User: The target is a putative toxin-antitoxin system toxin component, PIN family, from unclassified Candidatus Kentron.

Target sequence: MRVFLDTNVLAAAFATRGLCSDLFEEVLKNHDPVLSIAILAELKRVLAKKFGIPDDRIGEILDLLGSSSYISVPGREPSYPITDSDDMSHLCAAENAGCAVFITGDKELQALDPIGAMRVLSPRGFWEMFELSRP

Starting nanobody, numbered sequentially: QVQLQESGGGLVQAGGSLRLSCAASGSTSSIETMGWYRQAPGKEREFVAGILKSGITFYADSVKGRFTISRDNDTVYLQMNSLKPEDTAVYYCAAGTGLDLTKPEDVDYWGQGTQVTVSS

The two are predicted to dock like this:
Amino acid sequence: MRVFLDTNVLAAAFATRGLCSDLFEEVLKNHDPVLSIAILAELKRVLAKKFGIPDDRIGEILDLLGSSSYISVPGREPSYPITDSDDMSHLCAAENAGCAVFITGDKELQALDPIGAMRVLSPRGFWEMFELSRP
Amino acid sequence: QVQLQESGGGLVQAGGSLRLSCAASGSTSSIETMGWYRQAPGKEREFVAGILKSGITFYADSVKGRFTISRDNDTVYLQMNSLKPEDTAVYYCAAGTGLDLTKPEDVDYWGQGTQVTVSS
Repeated sequence: MRVFLDTNVLAAAFATRGLCSDLFEEVLKNHDPVLSIAILAELKRVLAKKFGIPDDRIGEILDLLGSSSYISVPGREPSYPITDSDDMSHLCAAENAGCAVFITGDKELQALDPIGAMRVLSPRGFWEMFELSRP
Repeated sequence: QVQLQESGGGLVQAGGSLRLSCAASGSTSSIETMGWYRQAPGKEREFVAGILKSGITFYADSVKGRFTISRDNDTVYLQMNSLKPEDTAVYYCAAGTGLDLTKPEDVDYWGQGTQVTVSS
């Protein structure tokens, strides 16, 4: 299924070891990862400024994501009941791409679950849903 | 300073093809993303396609599957296939120092535009 990955999930996947890195590998292996160009731009800033990751390593991460993911573009002005305009853009891009799941660590966004047919889940929430459905 | 020069516009029948080119000159080392916008009469300028230095491409839904963007150093190309009358517009080359060219306010440099006219 198509799965949109928020910046905070991707940053945790590449800057730390744990659930988000395992979840990212699972999505690459068994699902269709979706990102927006705005997510890539935000991720670049976060990895450099918050985690101090060198530019050449960030470039490798972005290249991996770009070659392994569908890159969505928002089609219309966002209209979700949240305050952050960047988050609005990401949700719009995910819905426009027909994503079944939007994975985020942001509790404000999780509180919107569901948006139409799209689920908005924490990394743990997605992992638990997926584990329960495995044979 | 960066200058963008478009070429390749013209008149074409519906179902036909055109290939646009845009050459960037000047201080181009800081350009991360190049792409295309278009503006039809009476409408706002809209994003068409973009390509990063790394080769990652992204497209507006209205052109996906019909248009292909490519990049050779500081020259970007837009191959437009299966053209429709709705594709009639002035096509603008755009360049930015950031990744996200889908927001016009993040475009650092614009070309002068080249007319594409698709007749039925």

Reply: None of these binders has been made or tested, so every structure and binding effect is a prediction.

User: What is the net effect on binding of L99D, in the nanobody's CDR3?

Reply: A large predicted loss. L99 rests against L40 and A41 on a target helix, whereas the D99 design has no reliable pose. That greasy patch probably cannot repay the cost of stripping water from a carboxylate. The starting design remains the reference.

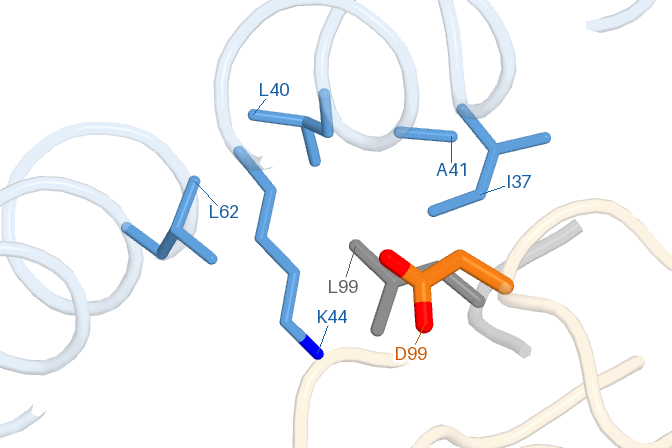
L99D near target I37, L40, A41, K44 and L62, with the old side chain gray, the new one orange and the target's residues blue. In every panel, a dashed line is a polar contact in that particular model; the description keeps to bonds found in a majority of the models.

User: With F58Y in CDR2, would the nanobody lose grip?

Reply: No, its predicted grip tightens. Both rings lie against target I37, I71 and V73, so the hydrophobic contact survives. The hydroxyl shows no new hydrogen bond, and binder K103 loses its salt bridge to target D86, so the contacts don't explain the gain. This design becomes the reference.

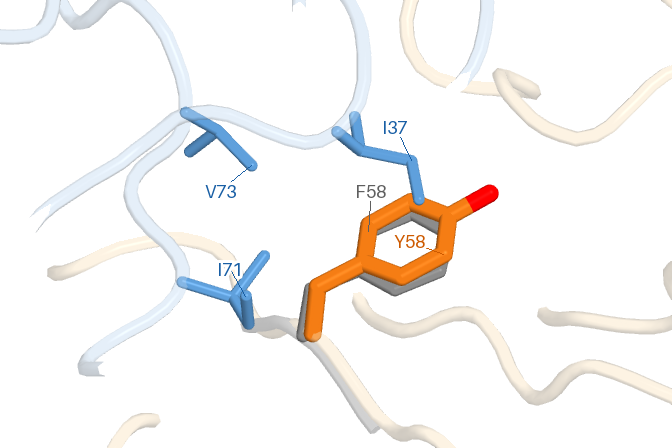
F58Y with target I37, I71 and V73.

User: Do I56T in CDR2 and T102Y in CDR3 together weaken or strengthen binding?

Reply: They strengthen it in the model. T56 meets target G66, as isoleucine did. Y102 keeps threonine's contact with target V73, reaches P74 and hydrogen-bonds to the G75 backbone. Tyrosine plausibly suits this loop by offering both a flat face and a polar tip, though the substitutions arrive together and neither can take sole credit. Both enter the reference.

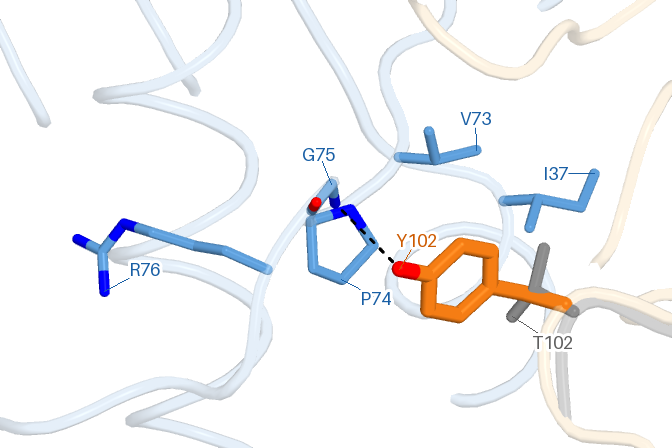
T102Y with target I37, V73, P74, G75 and R76.

User: Does L99W make the binder stickier?

Reply: No, it is predicted to be much less sticky. Tryptophan retains leucine's contacts with target L40 and A41 and extends to K44 and L62, but binder T56 loses touch with target G66. The bulky ring may push the nanobody out of its seat, so touching more residues need not mean fitting better. L99 stays.

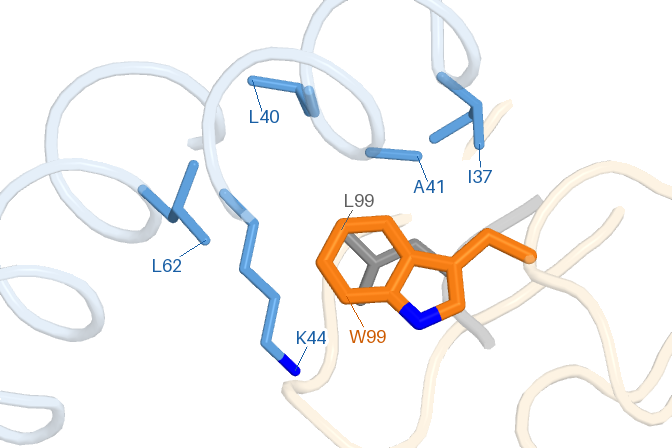
L99W with target I37, L40, A41, K44 and L62.

User: After Y58F and Y59I in CDR2, does it attach better than before?

Reply: No, it is expected to attach far less well. In the reference, Y58 covers target I37, I71 and V73 while Y59 only grazes V73; this design cannot be placed with confidence. Y58F undoes an earlier gain, and the branched isoleucine might disturb the local backbone, but their shares can't be separated. Neither is kept.

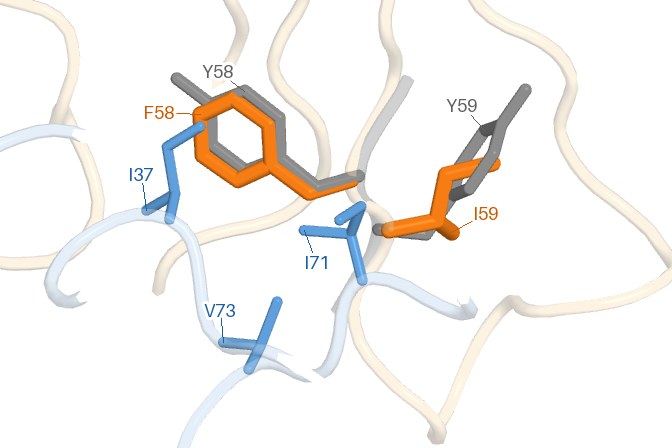
Y58F and Y59I with target I37, I71 and V73.

User: Is binding worse or better with T56H?

Reply: Much worse, by prediction. T56 sits against G66 in a target helix, and with histidine no dependable pose emerges. Glycine lets a neighbor come close to the backbone, where threonine or isoleucine fits but a rigid imidazole ring may not. T56 stays.

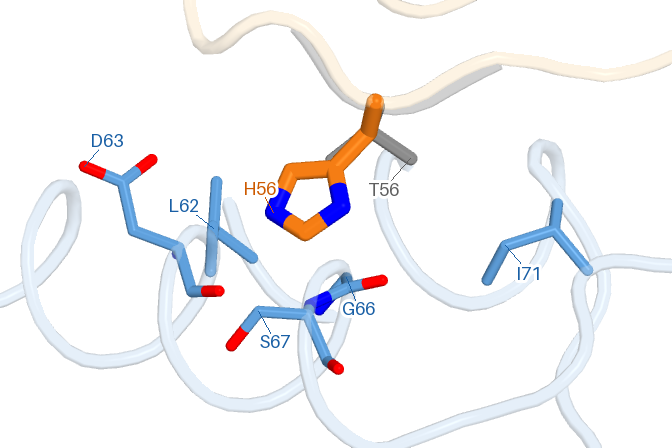
T56H laid onto the earlier design's pose, with target L62, D63, G66, S67 and I71.

User: What is the net effect of Y102L on the reference?

Reply: A large computed loss. Leucine still touches target V73 and picks up I37, but gives up P74 and the hydrogen bond to the G75 backbone. Hydrophobicity alone seems a poor replacement for tyrosine's reach and hydroxyl. Y102 is retained.

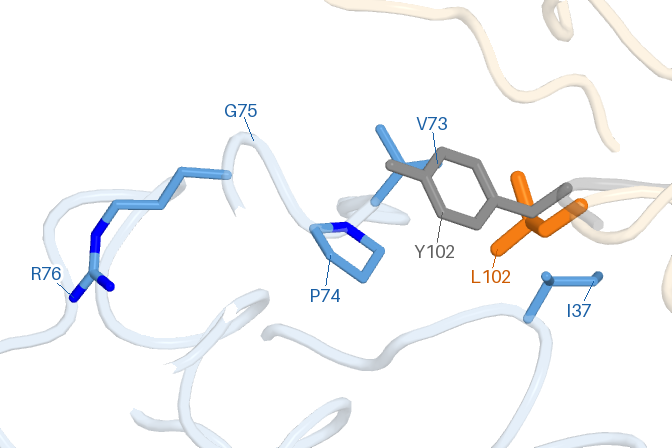
Y102L with target I37, V73, P74, G75 and R76.

User: Would T57E, in CDR2, loosen the grip?

Reply: No, the modelled grip stays about the same. Threonine and glutamate both just brush target I71, so the added charge probably remains in water. The reference keeps T57.

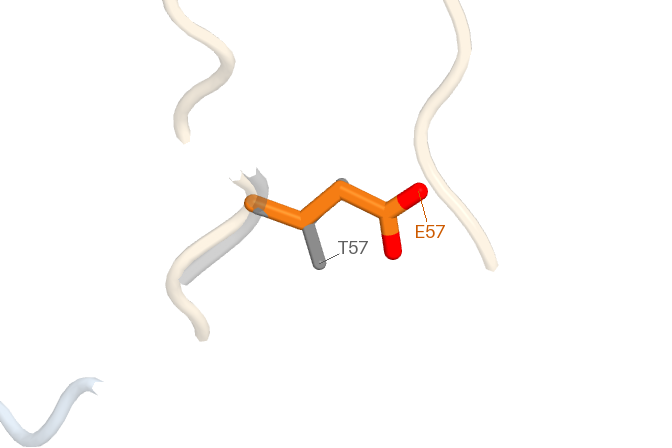
T57E, with no target residue close enough to be drawn.

User: Does D100N, in CDR3, weaken or strengthen binding?

Reply: Neither; predicted binding is steady. Asparagine is close to aspartate in size and shape, and leans on target I37 in the same way. The negative charge appears dispensable. D100 remains in the reference.

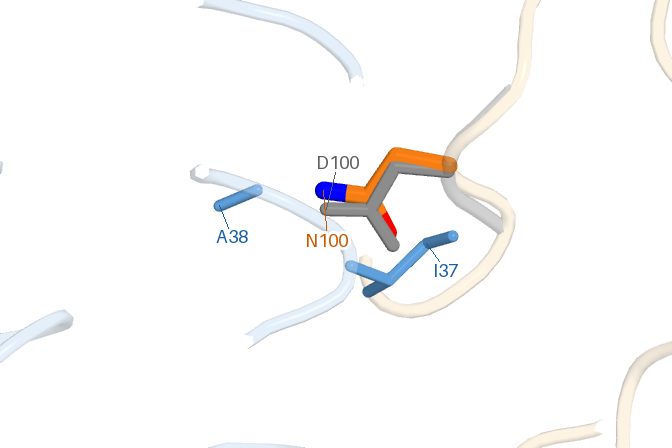
D100N with target I37 and A38.

User: Do T56L and Y102L together make it stickier?

Reply: No, far less sticky in the prediction. The reference has T56 on target G66 and Y102 along V73, P74 and G75, but the double substitution yields no trustworthy pose. Y102L is already costly alone, so this says little about leucine at 56. Both are dropped.

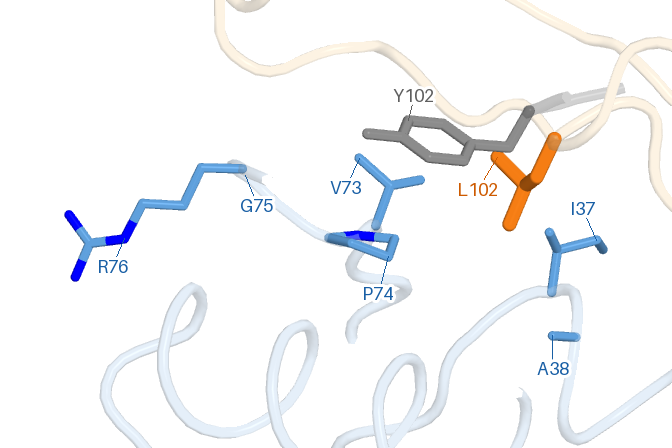
Y102L with target I37, A38, V73, P74, G75 and R76.

User: After L52G in CDR2, does the binder attach better?

Reply: No, its computed attachment is much poorer. L52 nestles against target I37, and with glycine the pose becomes uncertain. Removing the side chain takes away a hydrophobic contact and may also make CDR2 floppier. L52 stays.

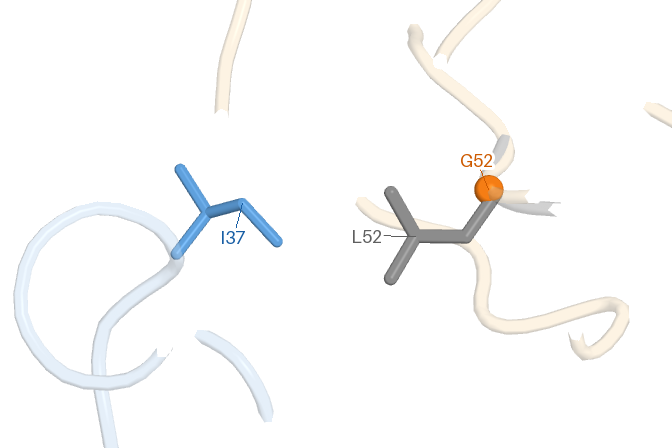
L52G laid onto the earlier design's pose, with target I37.

User: Is binding worse or better with Y59M?

Reply: Better, the model predicts. Methionine only skims target V73, as tyrosine did. Elsewhere, binder K64 comes near target R2, a pairing of like charges that would normally be unfavorable. The contacts don't account for the gain, which may be indirect. This design is the new reference.

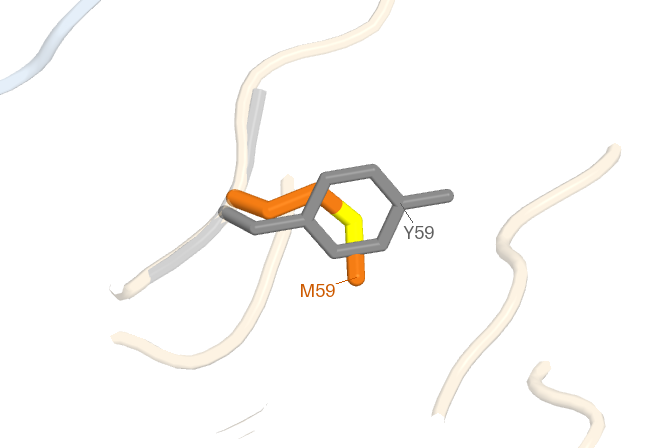
Y59M, with no target residue close enough to be drawn.

User: What net effect does K103R, in CDR3, have?

Reply: Essentially none is predicted. K103 has no lasting contact with the target in the reference, and arginine finds none either, so the starting design's salt bridge to target D86 does not return. K103 stays.

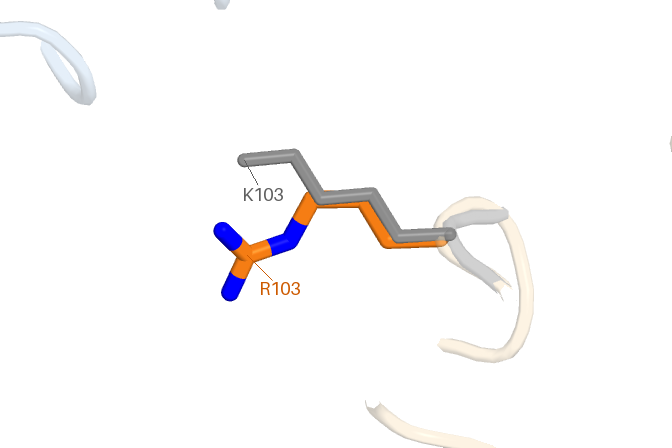
K103R, with no target residue close enough to be drawn.

User: Would it lose grip with T57Y?

Reply: No, the expected grip is about unchanged. Like threonine, tyrosine makes only glancing contact with target I71. A position that accepts both a charge and a large ring probably faces away from the interface. T57 is kept.

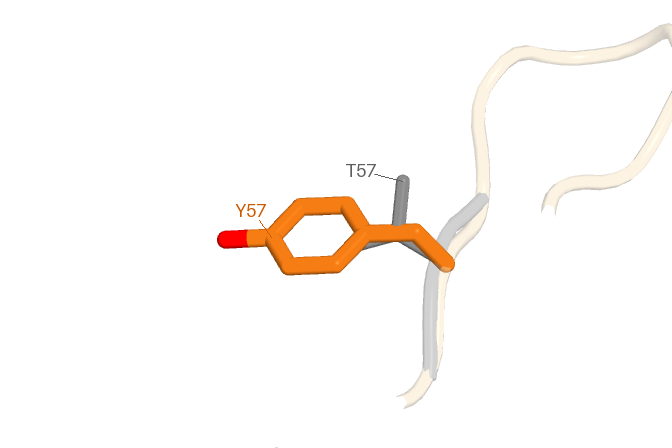
T57Y, with no target residue close enough to be drawn.

User: Does D100E weaken or strengthen binding?

Reply: It sharply weakens predicted binding. Aspartate touches target I37, while the longer glutamate also reaches A38 and A41, and binder Y102 loses its hydrogen bond to the target's G75 backbone. Since asparagine is tolerated, length is the likely problem: it may carry the charge onto a nonpolar surface and shift CDR3. D100 stays.

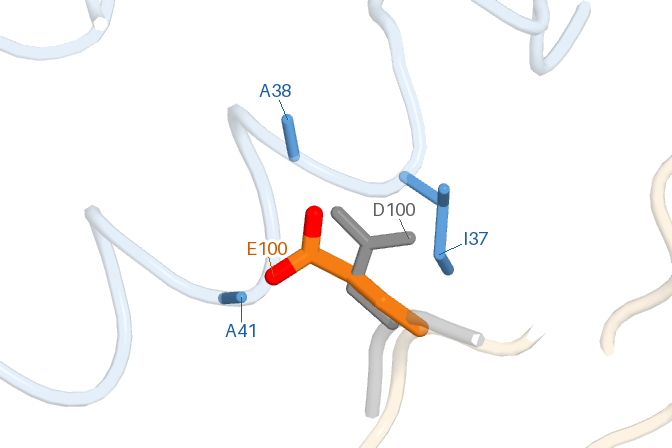
D100E with target I37, A38 and A41.

User: Which design is best overall, and what does this target want?

Reply: The best carries I56T, F58Y, Y59M and T102Y. It is predicted to bind far better than the start, with a confidently modelled interface.

Final sequence: QVQLQESGGGLVQAGGSLRLSCAASGSTSSIETMGWYRQAPGKEREFVAGILKSGTTYMADSVKGRFTISRDNDTVYLQMNSLKPEDTAVYYCAAGTGLDLYKPEDVDYWGQGTQVTVSS

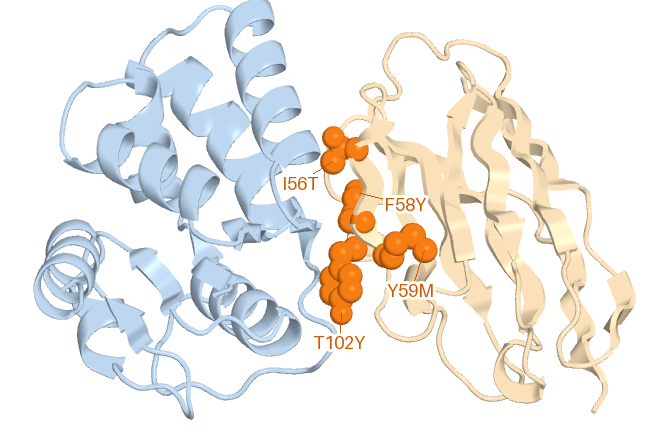
The whole final complex, target pale blue and binder pale orange, with side chains that differ from the start as orange spheres.

The predictions favor well-fitted side chains on a largely hydrophobic surface. On the binder, that means tyrosine at 58 over target I37, I71 and V73, leucine at 99 against L40 and A41, and tyrosine at 102 along V73 and P74, hydrogen-bonded to the G75 backbone. They also favor a compact residue such as threonine at 56, facing target G66, and a short aspartate or asparagine at 100, beside I37.

Binder L52 is worth keeping, although its contact with target I37 is not evident in the final model. Methionine is preferred to tyrosine at 59 for unclear reasons, while 57 and 103 tolerate the substitutions tried. Framework D61 and K64 hydrogen-bond to target N96 and Y70 respectively, but no design probes their importance.

The predictions argue against aspartate or tryptophan at 99, histidine at 56, glutamate at 100, leucine at 102 and glycine at 52, and against extra bulk that gains contacts at the expense of existing ones.